# Shaping a nanobody interface with a Rieske domain-containing protein

The target was a Rieske domain-containing protein from Flavobacteriia.

Target sequence: MIKKTACLLLFSLLLNCSDTTNLANCIRSFNVSVVTDLNNPSLINAQTPGGFAELAGGNKGILLFNKNGTDFVAFDRFCPSNDCTTPMIFENRLLKCSCDDGTYSVDFGGAPQKDGFDCPAIEYRVTKNGSSIRISNF

Starting nanobody, numbered sequentially along the chain: QVQLVESGGGLVQAGGSLRLSCAASGSTSNILRMGWYRQAPGKQRDFLAVITRKGTAYYADSVKGRFTISRDNAKNTAYLQMNSLKVEDTAVYYCAAQLSEDDPLLYWGQGTQVTVSS

The predicted pose of the binder on its target:
């Protein structure tokens, strides 16, 4: 145990990765409640199946993804390995970190796509009432 | 190219259990993720669970604690153990697989019906 710490000092280590191997240690978002409306011009690209919008809120912003024209999922753009200050980009139904190889599937609940990544993207609940959208985790 | 075949669906009373299987055939050496979705009548297809090649599982909140996903890599088969079934779990259950880390394309089975009676 002490050897691993000493190795970190001497070699700054090959093993100096973000340690996300325990799912209980994954970063959780603080309480989030964002209310918006599909008629907002900033959401125009989220009105079609497969479209999305990026909203303020959460840790590093929120991706709102339109699954099928009427149903949505939402994810924080925070890189789950906690090694990036830049929000994830969204491409081909994947959230992608810019400073590591982490990619996360919006089809699989934010699950990481590559070995060596354990924590999922933070998902928010989306509720819709008419054109009104509420994104929350409480 | 991969083909997925679900089995184990059927009729069960509320509170009961079922175990679904999804056997993969074809180009199966590189299946990275296997997962389960369901689609109730008049509703969208909803994510339930996914399991990585190494066995790490991720669940939708709606089924945590009741459903368990597992996989047997030697058999290229994923399983969904469903316990404490409710009438609301009535749906067609679909298996999905992902083969490539860089392409989110999912391969789908044809589905198996699960009906939970009160």
């Amino acid at each position: 145990m002490i050897k691993k710490t000493a190795c970190l000092l001497l070699f700054s280590l090959l093993l100096n990765c973000s340690d996300t191997t325990n799912l209980a240690n994954c970063i959780r978002s603080f309480n989030v409640s964002v209310v918006t409306d599909l008629n907002n011009p900033s959401l125009i690209n989220a009105q079609t199946p497969g479209g999305f919008a990026e909203l303020a809120g959460g840790n590093k912003g929120i991706l709102l993804f339109n699954k099928n024209g009427t149903d949505f999922v939402a994810f924080d753009r925070f890189c789950p390995s906690n090694d990036c200050t830049t929000p994830m980009i969204f491409e081909n139904r994947l959230l992608k970190c810019s400073c590591d190889d982490g990619t996360y599937s919006v089809d699989f609940g934010g699950a990481p796509q590559k070995d060596g990544f354990d924590c999922p993207a933070i998902e928010y609940r989306v509720t819709k009432n008419g054109s009104s959208i509420r994104i929350s985790n409480f | 190219q991969v083909q997925l075949v679900e089995s184990g669906g059927g009729l069960v009373q509320a509170g009961g259990s079922l175990r679904l299987s999804c056997a993969a055939s074809g180009s199966t050496s590189n299946i990275l993720r296997m997962g389960w979705y369901r689609q109730a009548p008049g509703k969208q297809r909803d994510f339930l669970a996914v399991i990585t090649r190494k066995g790490t599982a991720y669940y939708a909140d709606s089924v945590k604690g009741r459903f368990t996903i597992s996989r047997d890599n030697a058999k290229n088969t994923a399983y969904l153990q469903m316990n404490s079934l409710k009438v609301e779990d009535t749906a067609v259950y679909y298996c999905a697989a992902q083969l490539s880390e860089d392409d989110p394309l999912l391969y789908w089975g044809q589905g198996t019906q699960v009906t939970v009676s009160s």

All structures and binding effects described here came from computation, and none was measured.

## The CDR1 and CDR2 surface

In the first round, R33->P + T52->L scored above the starting design and became the running best. In CDR1, R33 had rested against target F108 and Q113 and hydrogen-bonded to the backbone of target P112 and Q113; proline kept only the F108 contact. In CDR2, leucine reached target P112, where threonine had made no lasting contact, and binder K54 gained a salt bridge to target D118. Because the changes came together, neither could be credited alone.

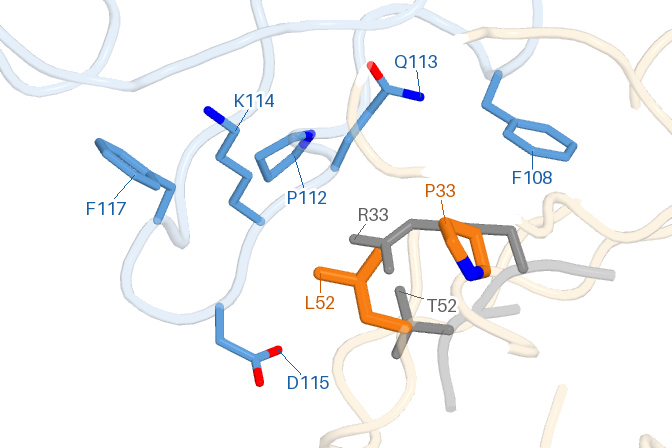
R33->P + T52->L, with old side chains in gray, new ones in orange and target residues, including F108, P112 and Q113, in blue. Here and below, any dashes link polar atoms that lie close in one sampled model; the text follows the consensus of the predictions, so the two can differ.

The change K54->I scored below the running best. Isoleucine lay against target D115 but could not replace the lysine's salt bridge to target D118, suggesting that a positive charge suited this acidic loop better than a hydrocarbon did.

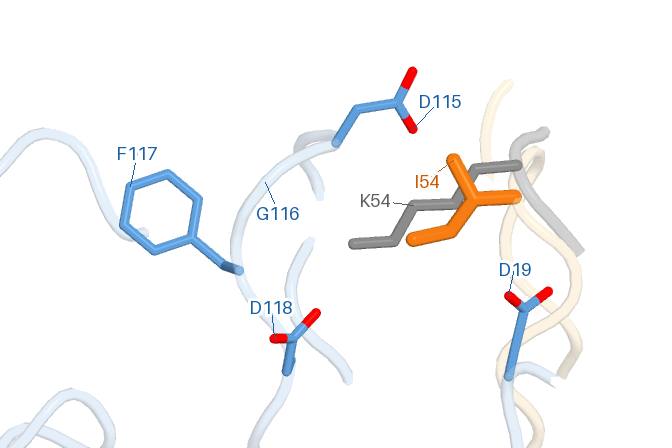
K54->I beside target D115, F117 and D118.

With P33->N, the design scored about level with the running best, and proline was retained. Asparagine preserved the contact with target F108 and added a hydrogen bond to target Q113. The cost of removing water from a polar amide may have offset the new bond.

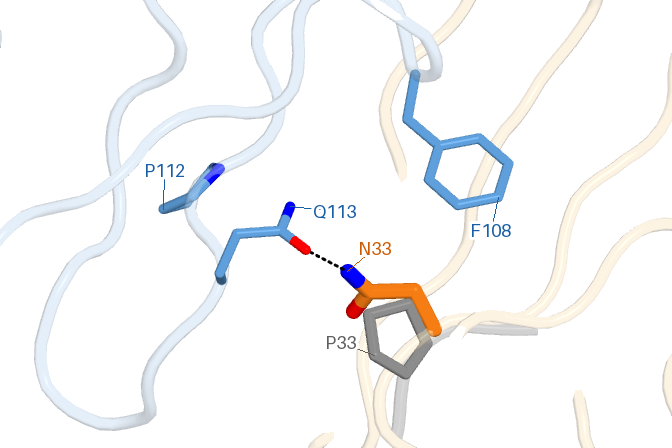
P33->N with target F108, P112 and Q113.

## Across the CDRs

The pair Y58->R + P104->L scored far below the running best. In CDR2, Y58 had covered target A111, P112, D118 and P120 and hydrogen-bonded to the D118 backbone, while P104 in CDR3 had met target N92 and L94. The variant could not be placed reliably on the target, so the loss could not be traced to the removal of the aromatic ring, the rigid proline or both.

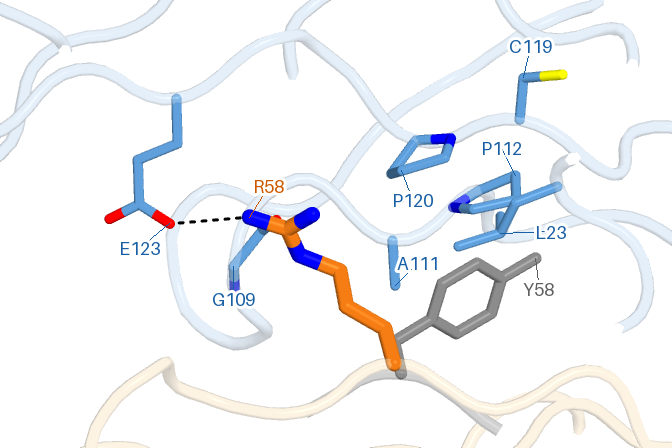
Y58->R near target L23, A111, P112 and P120.

The next round, D103->F in CDR3, scored below the running best. Neither side chain held a persistent contact with the target, leaving the decline unexplained by the interface.

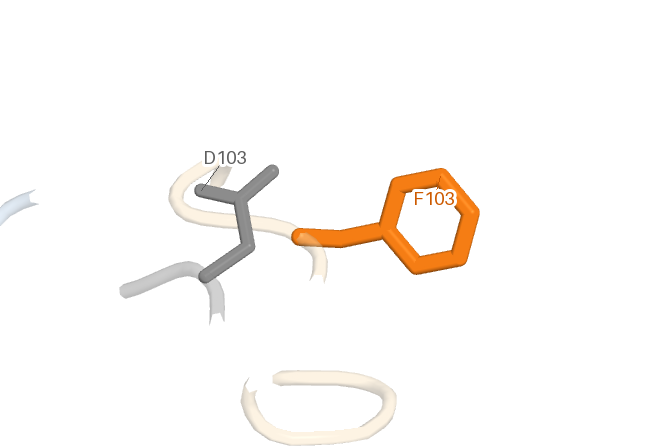
D103->F, with the old binder laid onto the new pose and no target residue close enough to be drawn.

G35->N, in CDR1, scored far below the running best. Glycine had only grazed target F108, and the asparagine variant yielded no dependable model of the complex. One inference was that the absence of a side chain here left room for the target's phenyl ring.

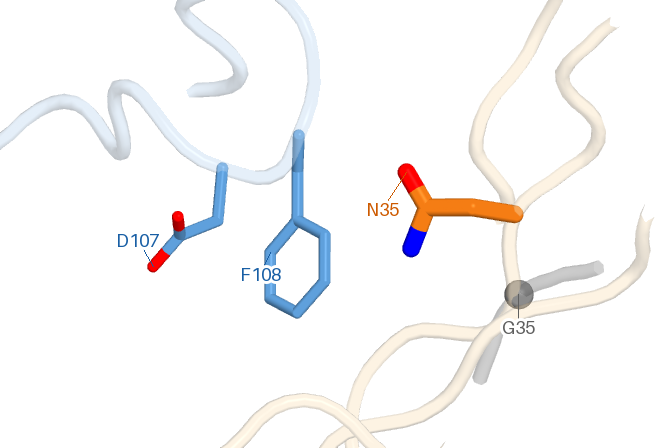
G35->N next to target D107 and F108.

## CDR2 and the target loop from A111 to D118

T56->S scored roughly the same as the running best and was not kept. The threonine's faint contact with target D118 disappeared, as did the salt bridge from binder K54 to that residue. Binder Y58 gained a hydrogen bond to the backbone of target F117, which may have compensated.

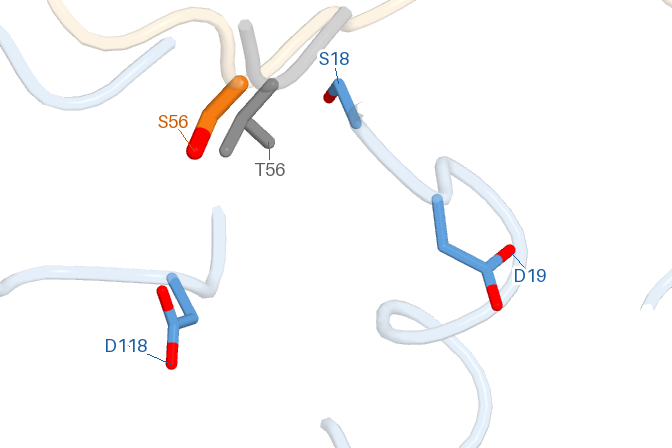
T56->S with target S18, D19 and D118.

A variant carrying L52->F scored below the running best. Leucine had leaned on target P112, whereas phenylalanine met target A111 and Q113, and binder K54 lost its salt bridge to target D118. The larger ring may have disturbed the seating of CDR2 against the loop.

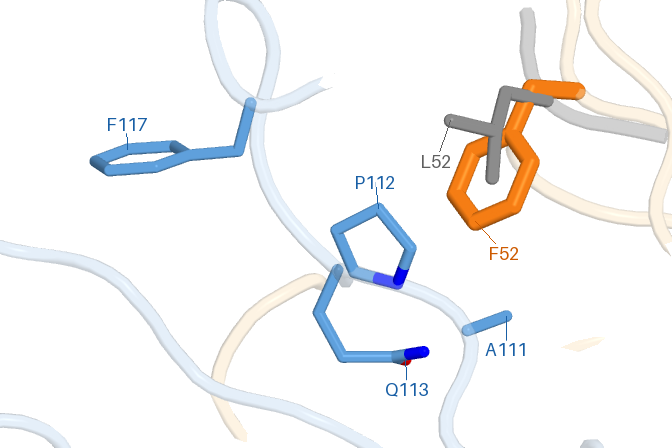
L52->F among target A111, P112, Q113 and F117.

L52->Y also scored below the running best, so leucine stayed. No trustworthy pose showed what became of the contact with target P112. Together with the phenylalanine result, this suggested that position 52 accommodated aromatic bulk poorly.

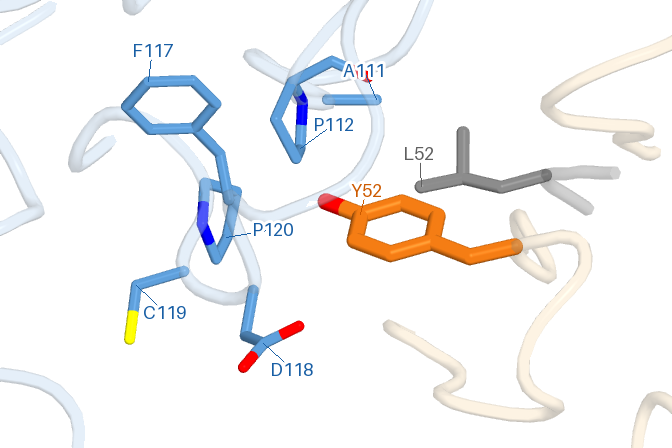
L52->Y near target A111, P112, F117 and D118.

## Around target F108 and Q113

In CDR3, E101->N scored on a par with the running best and was not adopted. Glutamate had lain against target K114, while asparagine only brushed target T103 and Q113. Binder Q98 switched its hydrogen bond from target Q113 to target S105, and binder V50 gained contact with target A111. These rearrangements appeared to balance.

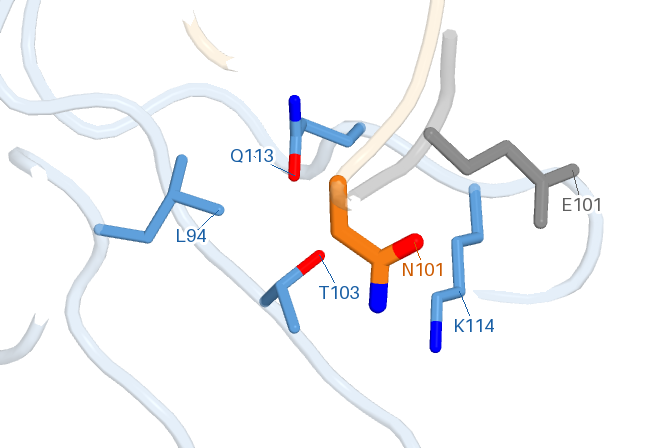
E101->N with target T103, Q113 and K114.

The change P33->L scored above the running best and was carried forward alongside L52. Both proline and leucine contacted target F108, and the salt bridge from binder K54 moved from target D118 to target D115. Leucine may have fitted the phenyl ring better or freed the CDR1 backbone from proline's constraint, but the contacts did not settle the cause.

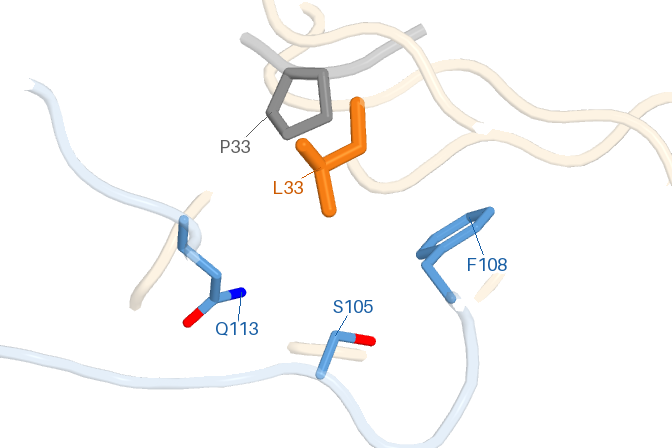
P33->L beside target S105, F108 and Q113.

Together, L33->I + L106->F scored far below the running best. Both leucines had touched target F108, with L106 in CDR3 also meeting target D107, and the variant had no reliable bound arrangement. Branching nearer the backbone at position 33 or added bulk at position 106 could have crowded the target's ring, although neither change was tested alone.

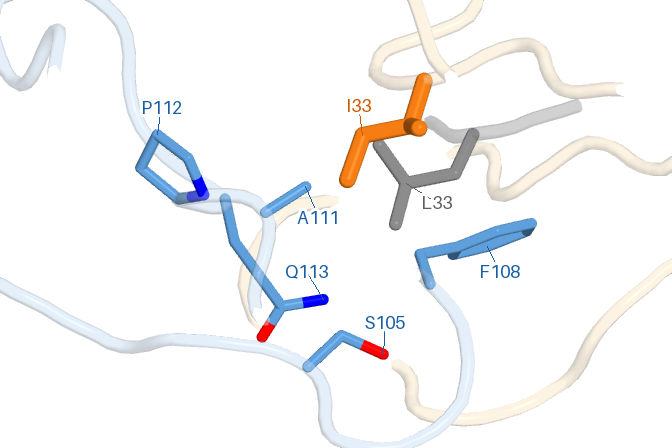
L33->I with target S105, F108 and Q113.

L52->A scored far above the running best and replaced it. By this stage leucine was only skimming target P112, and alanine made no stable contact of its own. The gains lay elsewhere: binder L32 and L33 both reached target Q113, and binder R53 formed a salt bridge with target D115.

In exchange, binder K54 lost its bridge to target D115, binder R45 its backbone hydrogen bond to target K67, and binder P104 its contact with target R93. Trimming a side chain that contributed little probably allowed the neighbouring loops to settle more favourably against the target.

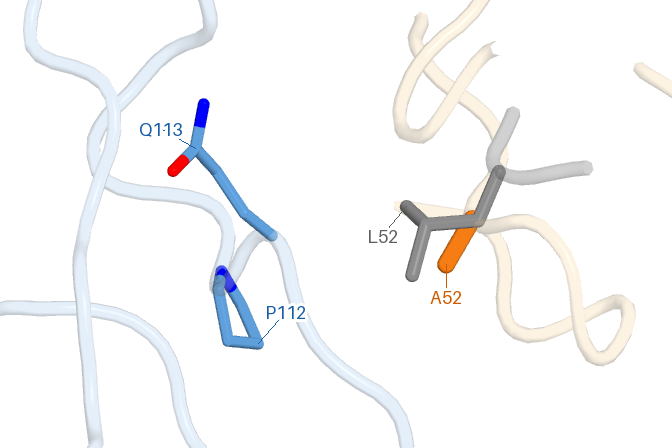
L52->A near target P112 and Q113.

Made on this new background, L32->Y scored far below the running best. The CDR1 leucine had sat against target Q113, and with tyrosine the binder's placement became uncertain. The longer, more rigid side chain may have been incompatible with that close approach or with the shape of CDR1 itself.

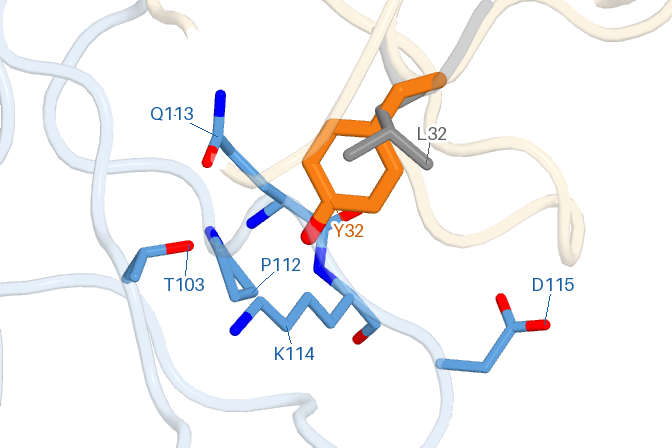
L32->Y, with the variant laid onto the earlier design's pose near target Q113, K114 and D115.

## The patch at target A111 and P120

Y58->V scored about even with the running best, which kept its tyrosine. The ring had spanned target L23, A111, P112, D118 and P120, with a hydrogen bond to the D118 backbone; valine touched target G109, A111 and P120. Binder T56 now met target P112 and D118, and binder L33 reached target A111, although binder L105 lost contact with target R93. Neighbouring residues thus seemed able to cover for a smaller hydrophobic side chain, and the tyrosine's hydrogen bond appeared dispensable.

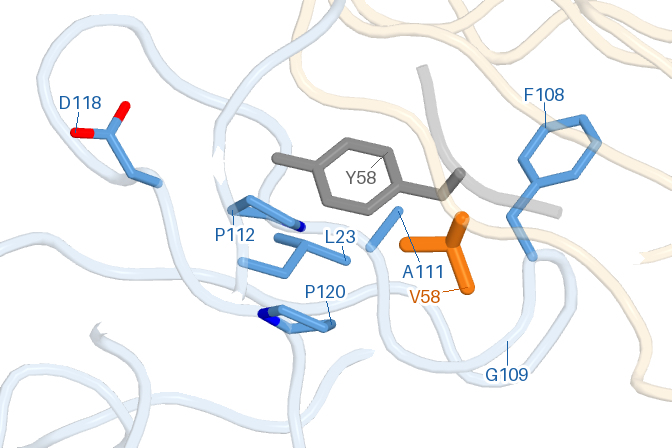
Y58->V among target G109, A111, P112, D118 and P120.

## The CDR1 and CDR3 residues bordering target F108

The combination L33->M + S100->T scored below the running best. Methionine retained leucine's contacts with target F108 and Q113, but in CDR3 the backbone hydrogen bond from S100 to target Q113 was lost. Binder Q98 no longer hydrogen-bonded to target S105 or touched target F108, and binder R53 lost its salt bridge to target D115. The decline was consistent with a loosened polar network, though it could not be assigned to either change.

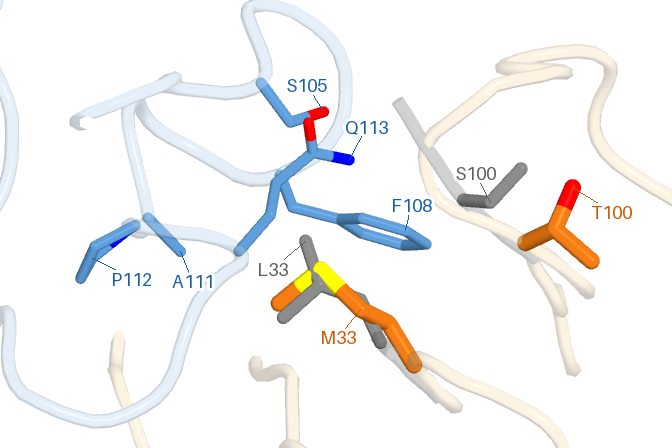
L33->M + S100->T with target S105, F108 and Q113.

With G35->F, the design scored far below the running best. Glycine's slight contact with target F108 gave way to a complex that could not be modelled with confidence. Since a polar amide and a hydrophobic ring had fared alike here, the likely constraint was space or backbone geometry rather than polarity.

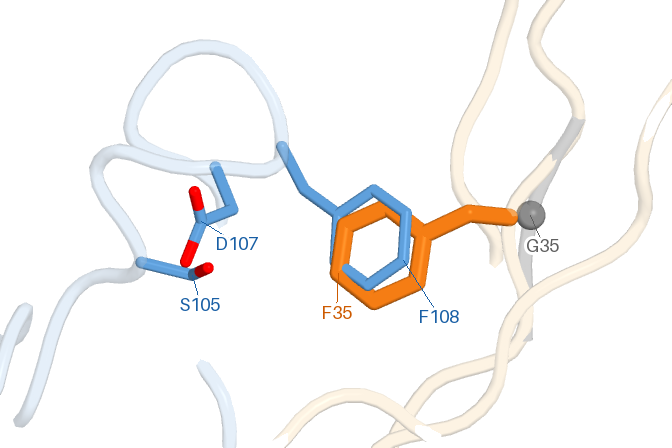
G35->F, with the variant laid onto the earlier design's pose near target S105, D107 and F108.

At the base of CDR3, A96->G scored below the running best. The alanine methyl group had pressed against target F108, which glycine scarcely reached. Binder L99 gained a backbone hydrogen bond to target Q113, but binder Q98 lost its hydrogen bond to that residue. The salt bridge from binder R53 to target D115 and the contact between binder E101 and target L94 also disappeared. Removing the methyl group plausibly left a gap beside the ring and made CDR3 more flexible.

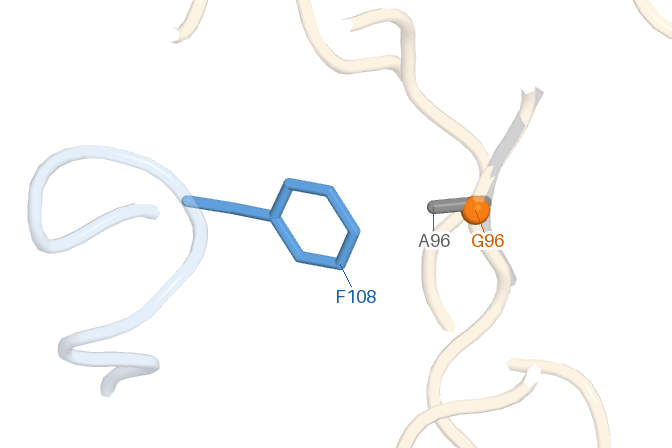
A96->G beside target F108.

## The interface as a whole

The best design overall emerged from the L52->A round. It differed from the starting nanobody by R33->L + T52->A, scored far above it and had a confidently predicted interface.

Final sequence: QVQLVESGGGLVQAGGSLRLSCAASGSTSNILLMGWYRQAPGKQRDFLAVIARKGTAYYADSVKGRFTISRDNAKNTAYLQMNSLKVEDTAVYYCAAQLSEDDPLLYWGQGTQVTVSS

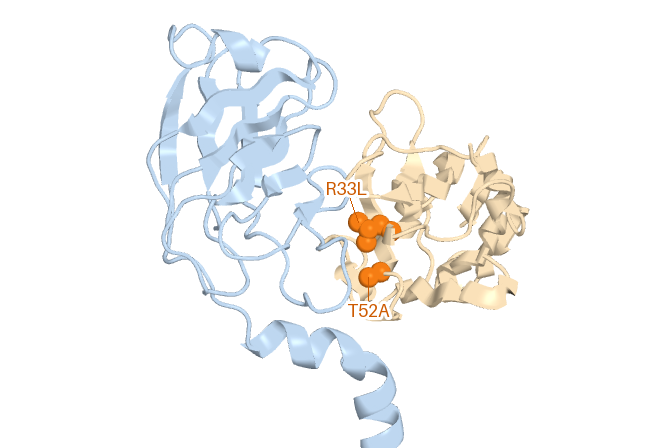
The whole final complex, with the target in pale blue, the binder in pale orange and the side chains that differ from the start as orange spheres.

The predictions favoured a binder that enclosed target F108 in a closely fitted, largely hydrophobic pocket. Binder L33, Y37, F47, V50, A96, Q98 and L106 lined it, although Y37, F47, V50 and Q98 were never varied. Leucine was the preferred residue tried at position 33, alanine did better than glycine at 96, and glycine was strongly favoured at 35. Nearby, a small residue at 52 and leucine at 32 suited the approach of CDR1 to target Q113.

Around this core, the predictions favoured complementary polar groups. Binder R53 and K54 formed salt bridges with target D115 and D118, respectively, while binder Q98 and the S100 backbone hydrogen-bonded to target Q113. Position 58 accepted tyrosine or valine against target A111 and P120. Binder E101 paired with target K96 and K114 in the final model, though asparagine had served about as well in an earlier background.

The predictions disfavoured added side chains at binder position 35, aromatic rings at 32, 52 and 103, and a hydrophobic replacement for K54. The paired changes at 58 and 104, at 33 and 106, and at 33 and 100 were also unfavourable, with the individual contributions unresolved.